User: The target is a CheW-like domain-containing protein from Oceanospirillales.

Target sequence: MSTPFELLLDLDQRARANSDGLPAQQDLKQYWSGVGFSLAGERCVAPLSEVAEILHVPDSITLVPGVKSWMKGVANSRGRLLLVMDLGEFLGLEPSSASTTRRILVLEQGDLICGLIVDGVQGMQHFEADTFSDCIPASTSEALQPFLAGSYQREASYLVFSLFTLAEHASFMQVALETA

Starting binder: SMTDRIRRRAQEVFDAMIKLGLDRWLGRMILFYTENFLRSYSDEKSLRKHMDFLNKVMKIIEEIAAQ

This is the structural model for those sequences.
């Protein structure tokens, strides 16, 4: 028979076993959070840690001569010089919505800071961790696949799009290096 | 020469960005892009477009500095 002290110690140890910031499986469901965005009719979600900011598309963007059209240029964004790129155009995709719904996801990794234009942003999205799959729906555009980490299932499939994987991609890293 | 002036202007842009603590990666990209552009283009129209780009970037930097 456990003494009251031994029972309290057992409860404390179970709480400590969950101290990595997640509740025990039988107590609470685990959730994953990201920033929902739309791209060419696809439901995407970027890991929350990979999105530094969400901005409106600047009124004025200074074009970079002699580069690919998806390299939109540079702009003043809240006292910063921000490199702006059209993500859908980079991927060879057609816009699915009016330009007024377009927003910028700011990617910040190491020294790199750039803005990625997307078709729309739905803000923070939450998924039950056990709905994750590394299987991608067969209808998904091939252009997206190098950057997809998997999917979450809710009322529909949400494609987990890694902005950090995009940032490390060879074509992305060569954006200002290519000439017409 | 016009190409020498473009190189100097790109360096001025870079130096101004570093002084203000602006995006260092973008600053290095502008320098590298400028050299790559100059190896690819020598006609007056293209060189003028590149100088105009650098001048516009410097104007943005100056607006940031004035805040």
């Amino acid at each position: 028979m456990s003494t009251p002290f031994e029972l309290l110690l057992d409860l404390d140890q179970r709480a400590r076993a969950n101290s990595d910031g997640l509740p025990a499986q039988q107590d609470l469901k685990q959730y994953w959070s990201g920033v929902g965005f739309s791209l060419a009719g696809e439901r995407c979600v970027a890991p929350l840690s990979e999105v530094a900011e969400i901005l409106h598309v600047p009124d004025s963007i200074t074009l970079v001569p002699g580069v690919k059209s998806w390299m939109k240029g540079v702009a003043n964004s809240r006292g910063r010089l921000l490199l702006v790129m059209d993500l859908g155009e980079f991927l060879g995709l057609e816009p699915s919505s009016a330009s007024t719904t377009r927003r910028i996801l700011v990617l910040e990794q190491g020294d790199l800071i750039c803005g990625l234009i997307v078709d729309g942003v739905q803000g923070m999205q939450h998924f039950e961790a056990d709905t994750f799959s590394d299987c991608i729906p067969a209808s998904t555009s091939e252009a997206l696949q190098p950057f997809l980490a998997g999917s979450y299932q809710r009322e529909a499939s949400y494609l987990v799009f890694s902005l950090f994987t995009l940032a490390e991609h060879a074509s992305f890293m060569q954006v200002a290096l290519e000439t017409a | 020469s016009m190409t020498d002036r473009i190189r100097r202007r790109a360096q001025e842009v870079f130096d101004a960005m570093i002084k203000l603590g602006l995006d260092r990666w973008l600053g290095r990209m502008i320098l590298f892009y400028t050299e790559n552009f100059l190896r690819s283009y020598s006609d007056e129209k293209s060189l003028r477009k590149h100088m105009d780009f650098l001048n516009k970037v410097m104007k943005i930097i100056e607006e940031i500095a004035a805040q």

All structures and binding changes here are computed predictions, not measurements.

What does serine in place of the binder's Asp23 do?

Model: Asp23 sits in a loop, against the target's Ile113. The replacement is expected to enhance affinity, and it enters the working design. Serine only grazes the target's Leu81, Asp111 and Ile113, while binder Ile61 gains contact with Leu81. Removing a negative charge near Asp111 and a nonpolar patch probably helps.

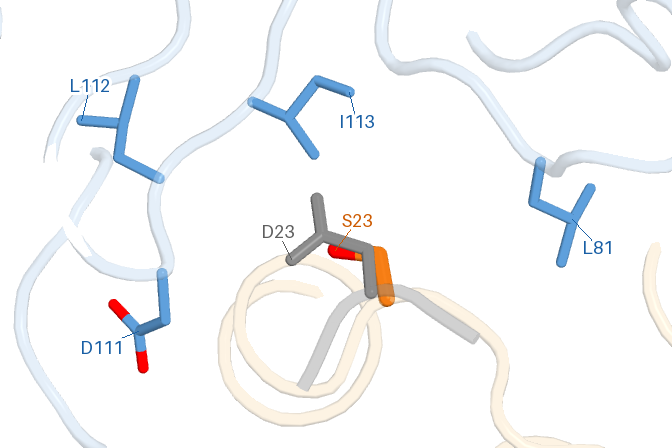
Serine (orange) in place of Asp23 (gray), with the target's Leu81, Asp111, Leu112 and Ile113 in blue. Only one of the repeated predictions is pictured each time, with dashes for its possible hydrogen bonds; the text follows the consensus of the predictions, so the two can differ.

User: What about aspartate in place of Tyr33?

Model: Tyr33, on the binder's second helix, rests against the target's Val67. This variant is predicted to bind far more weakly, so tyrosine stays. Aspartate hardly reaches the target's Val64, Pro65 and Val67, although binder Met29 and Ile64 gain contacts elsewhere. The likely cost is trading a large ring for a short, charged group on a hydrophobic surface.

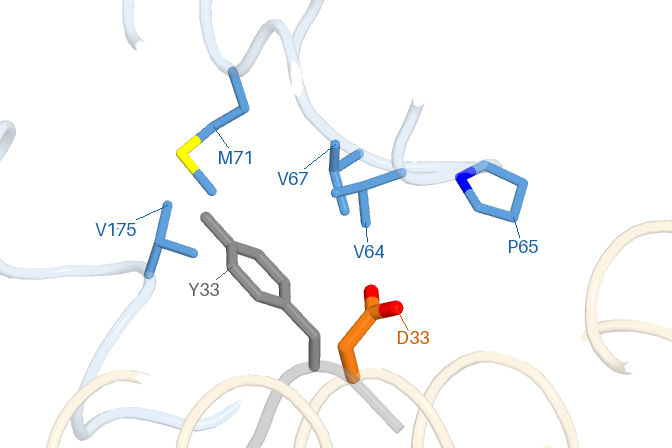
Aspartate in place of Tyr33, with the target's Val64, Pro65 and Val67.

User: And methionine in place of Phe37, together with leucine in place of Ile61?

Model: Phe37, on the second helix, meets the target's Pro65, and Ile61, on the third, meets its Leu81. Predicted affinity is about the same, and neither replacement is kept. Methionine finds no lasting contact, and leucine only brushes Leu81, suggesting that neither original contact is essential.

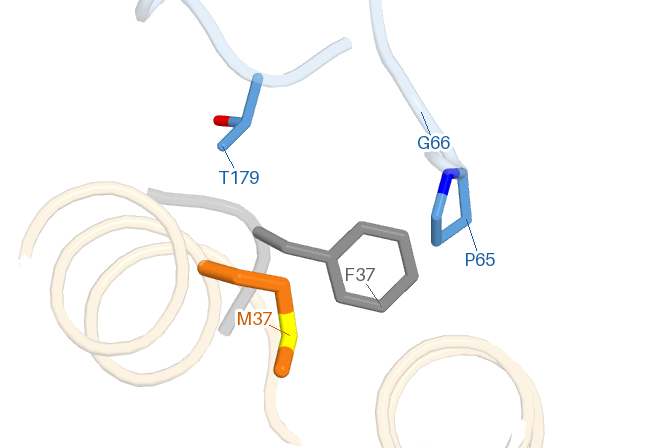
Methionine in place of Phe37, with the target's Pro65, Gly66 and Thr179.

User: How does arginine in place of Met17 fare?

Model: Met17 reaches from the first helix to the target's Leu81. This step is expected to reduce affinity greatly and is dropped. Arginine has no stable contact with the target, though binder Ser23 now lies against the target's Ile113. A charged tip that prefers water is probably a poor substitute for methionine beside a leucine.

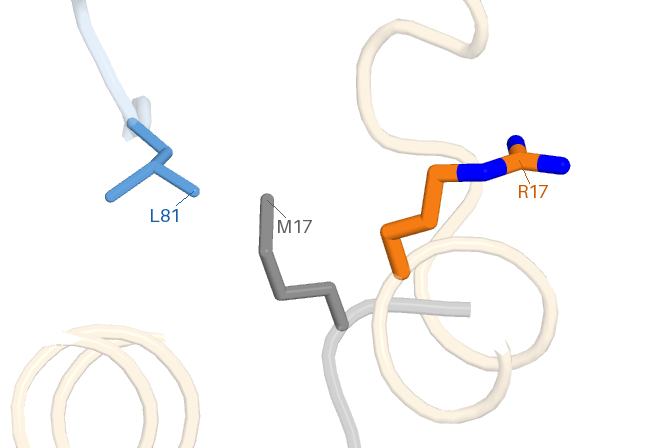
Arginine in place of Met17, with the target's Leu81.

User: What happens with leucine in place of Phe32 and valine in place of Ile61?

Model: Phe32, on the second helix, just skims the target's Leu177, while Ile61 leans on its Leu81. The pair is expected to leave affinity essentially unchanged, so the working design stands. The new leucine holds no contact with the target, and valine only grazes Leu81. Both positions appear to tolerate a smaller nonpolar side chain.

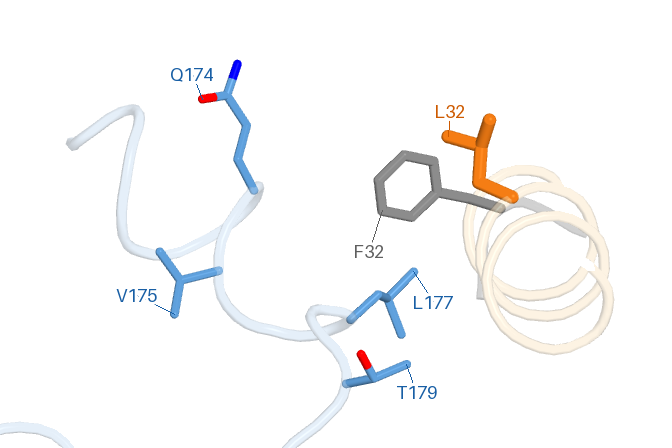
Leucine in place of Phe32, with the target's Gln174, Val175 and Leu177.

User: What about tyrosine in place of Met17?

Model: The methionine lies against the target's Leu81. With tyrosine, the design is predicted to bind much more weakly, and Met17 remains. The ring still meets Leu81, and binder Leu22 gains the target's Arg80, but binder Leu26 loses the target's Leu83. Together with the arginine result, this suggests a space suited to a slim, nonpolar chain, where a bulky ring disturbs its neighbours.

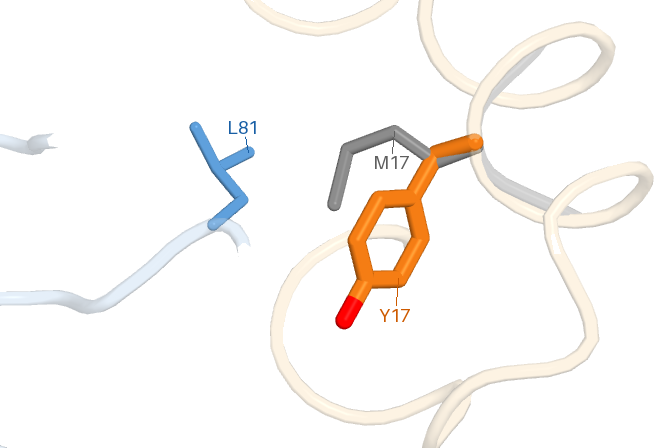
Tyrosine in place of Met17, with the target's Leu81.

User: And tyrosine in place of Trp25?

Model: Trp25, early in the second helix, covers the target's Leu83, Asp111 and Leu112. The replacement is expected to reduce affinity and is set aside. Tyrosine keeps Asp111 and Leu112 and adds the target's Met173, but gives up Leu83, which binder Met29 now touches. Tryptophan's broader double ring probably spans this patch better.

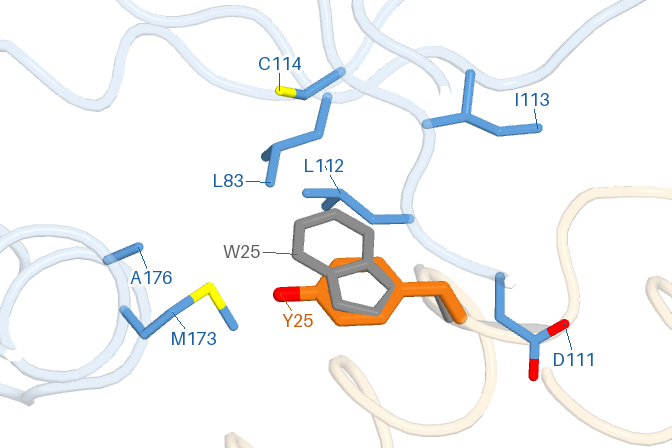
Tyrosine in place of Trp25, with the target's Leu83, Asp111, Leu112 and Met173.

User: What does glutamine in place of Ile61 do?

Model: Ile61 touches the target's Leu81. No real change in affinity is predicted, and the working design keeps isoleucine. Glutamine reaches Leu81 as well. Since leucine and valine were also tolerated in paired replacements, this may be an edge position, where a polar tip can remain in water.

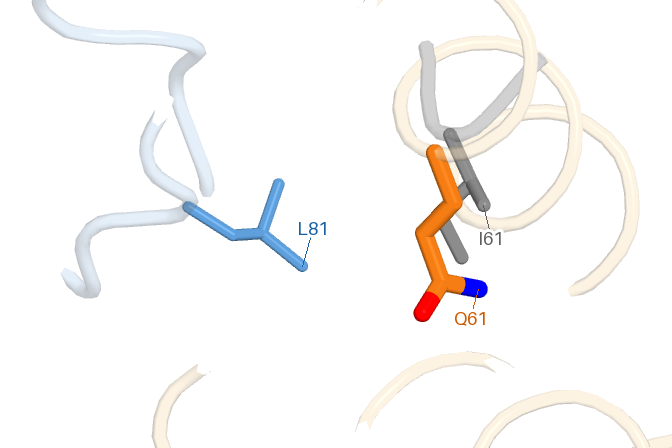
Glutamine in place of Ile61, with the target's Leu81.

User: How about lysine in place of Val57?

Model: Val57, on the third helix, lightly touches the target's Thr62, Val74 and Leu81. The lysine variant is predicted to bind far more weakly and is not carried forward. It cannot be placed reliably on the target, so its contacts are unknown. A long, charged chain plausibly fails to fit the largely nonpolar space around the valine.

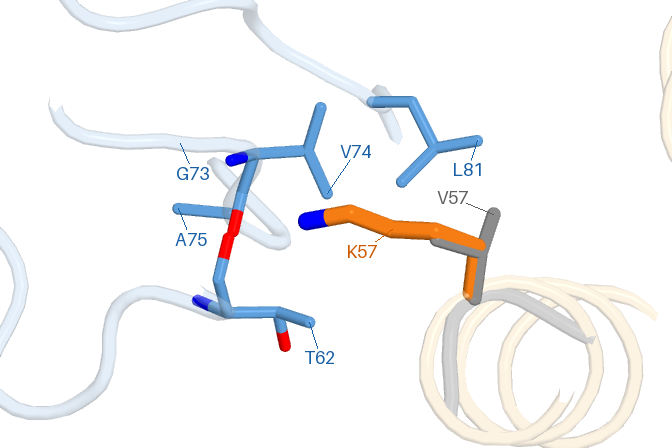
Lysine in place of Val57, with the variant laid onto the earlier design's pose beside the target's Thr62, Val74 and Leu81.

User: What follows from isoleucine in place of Met29?

Model: Met29, on the second helix, contacts the target's Ala176. Modelled affinity stays about level, and methionine is retained. Isoleucine makes no persistent contact with the target, while binder Ile64 picks up the target's Leu81. Either the Ala176 contact is worth little, or the gain elsewhere may offset its loss.

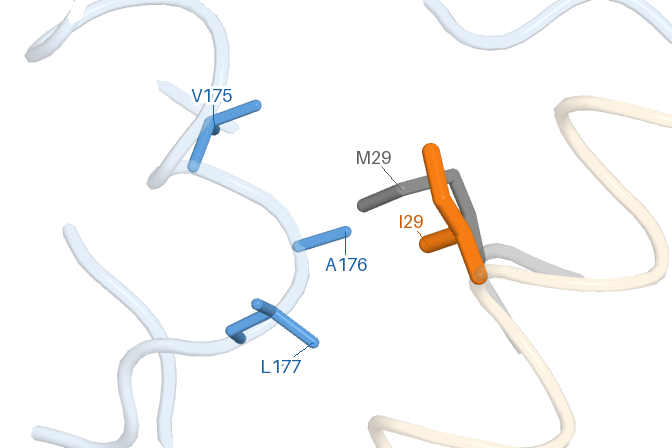
Isoleucine in place of Met29, with the target's Val175, Ala176 and Leu177.

User: And proline in place of Ile64?

Model: Near the end of the third helix, Ile64 nestles against the target's Asn76, Gly79 and Arg80. Proline is expected to reduce affinity sharply, so isoleucine stays. None of those contacts holds in the variant. Proline has less reach and lacks the backbone hydrogen needed for helical hydrogen bonding, so it may also distort the helix end.

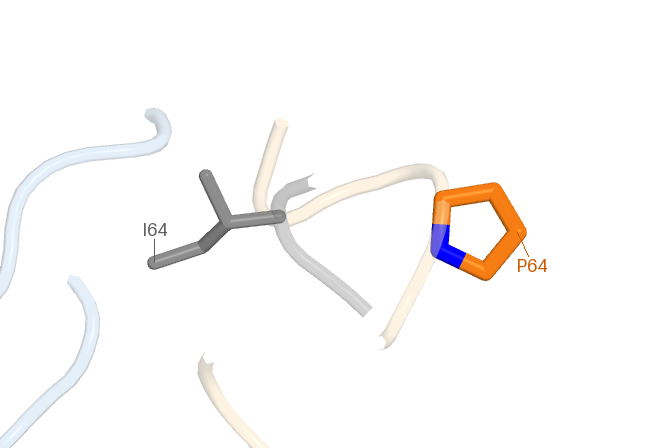
Proline in place of Ile64, with the old binder laid onto the new pose and no target residue near enough to draw.

User: What about arginine in place of Ser40?

Model: Ser40 ends the second helix and has no lasting target contact in the working design. This variant is predicted to bind more tightly and becomes the working design. Arginine donates a hydrogen bond to the backbone of the target's Gly66. Its length probably bridges a gap that serine cannot.

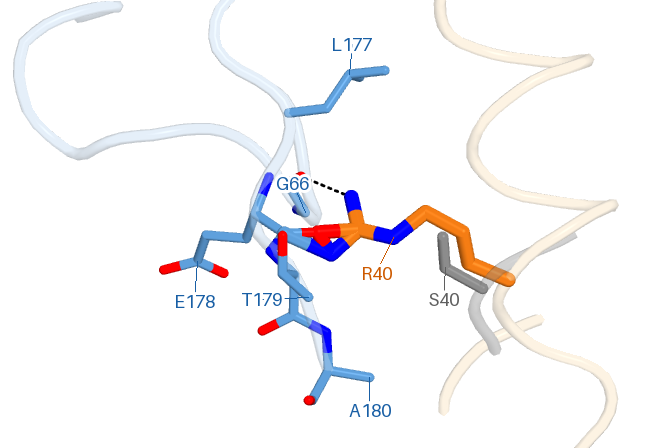
Arginine in place of Ser40, with the target's Gly66, Glu178 and Thr179.

User: How does phenylalanine in place of Met29 fare?

Model: Met29 now rests on the target's Val175. The step is expected to reduce affinity and is not kept. Phenylalanine meets the target's Ala176 and Leu177, and binder Tyr33 gains contact and a backbone hydrogen bond with the target's Pro65. However, binder Phe37 and His50 lose the target's Gly66 and Pro65, respectively. As isoleucine was tolerated, the ring's bulk may be shifting the binder along that target loop.

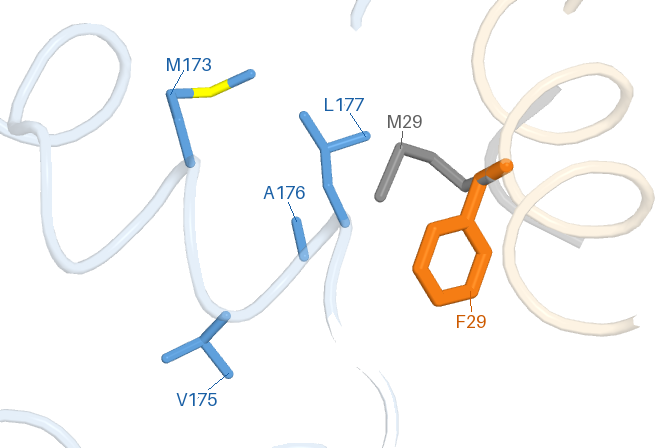
Phenylalanine in place of Met29, with the target's Val175, Ala176 and Leu177.

User: What about alanine in place of Phe32, with phenylalanine in place of Tyr33?

Model: Phe32 brushes the target's Gln174 and Val175, and Tyr33 sits against its Val64, Val67 and Val175. Together the replacements are expected to enhance affinity, and both join the working design. Alanine has no stable target contact. Phe33 keeps Val64 and Val67 and exchanges Val175 for the target's Met71 and Leu83. Without its hydroxyl, the ring may settle deeper among nonpolar residues, but neither replacement appears alone, so the credit cannot be divided.

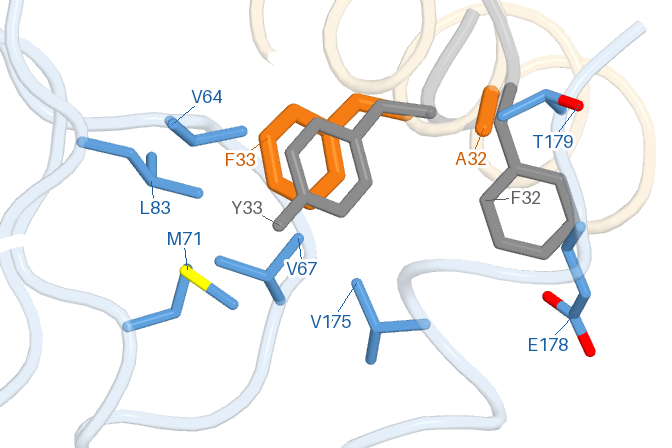
Alanine in place of Phe32 and phenylalanine in place of Tyr33, with the target's Val64, Val67, Met71, Leu83 and Val175.

User: And tryptophan in place of His50?

Model: His50, on the third helix, touches the target's Pro65. The resulting design is predicted to bind more weakly, so histidine remains. Tryptophan covers the target's Val64 and Pro65, but binder Phe33 trades the target's Val64 and Val67 for Ala176, and binder Phe37 loses the target's Gly66. The larger ring seems to gain its contact at its neighbours' expense.

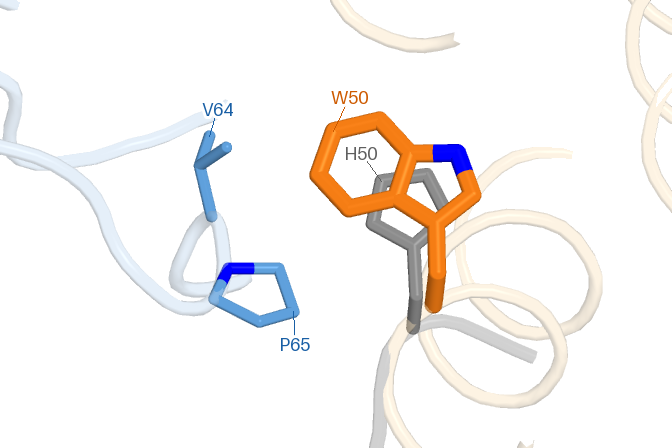
Tryptophan in place of His50, with the target's Val64 and Pro65.

User: What does tyrosine in place of Phe37 do?

Model: Phe37 lies over the target's Pro65 and Gly66. Affinity is predicted to be much the same, and phenylalanine stays. Tyrosine preserves both contacts, while binder Met29 loses the target's Ala176. With methionine also tolerated in an earlier pair, this position looks permissive.

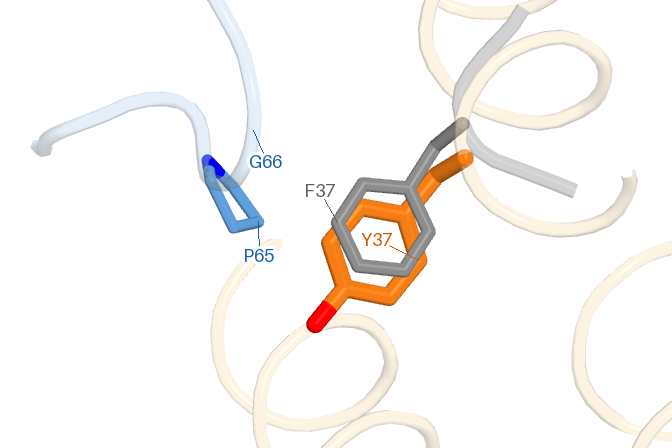
Tyrosine in place of Phe37, with the target's Pro65 and Gly66.

User: Which design is best overall, and what does this target want from a binder?

Model: The best carries serine in place of Asp23, alanine in place of Phe32, phenylalanine in place of Tyr33 and arginine in place of Ser40. It is predicted to bind far more tightly than the start, with a confidently modelled interface.

Final binder: SMTDRIRRRAQEVFDAMIKLGLSRWLGRMILAFTENFLRRYSDEKSLRKHMDFLNKVMKIIEEIAAQ

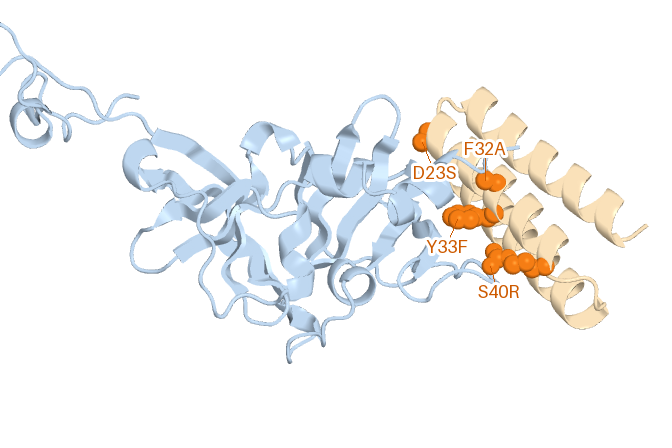
The final complex, with the target pale blue, the binder pale orange and side chains that differ from the start as orange spheres.

The predictions favor a largely hydrophobic binder face over the target's Leu81 and Leu83 and its loop from Thr62 to Val67. On the binder, that means slim Met17 with Leu26 and Ile60 around the target's Leu81, broad Trp25 across its Leu83 and Leu112, and aromatic Phe33 and Phe53 against the loop. Compact Val57 and helix-compatible Ile64 are also worth preserving.

Polar groups appear to suit the margins. Binder position 23 favors neutral serine over aspartate, and binder Arg28 forms a salt bridge with the target's Asp111. Arginine is favored at binder position 40, although its hydrogen bond is not among the final design's contacts. Binder positions 32, 37 and 61 accept some variety.

The predictions argue against the charged replacements at binder positions 17, 33 and 57, bulkier rings at 17, 29 and 50, a smaller ring at 25, and proline at 64. They favor side chains that fill their own space without displacing a neighbour's contacts.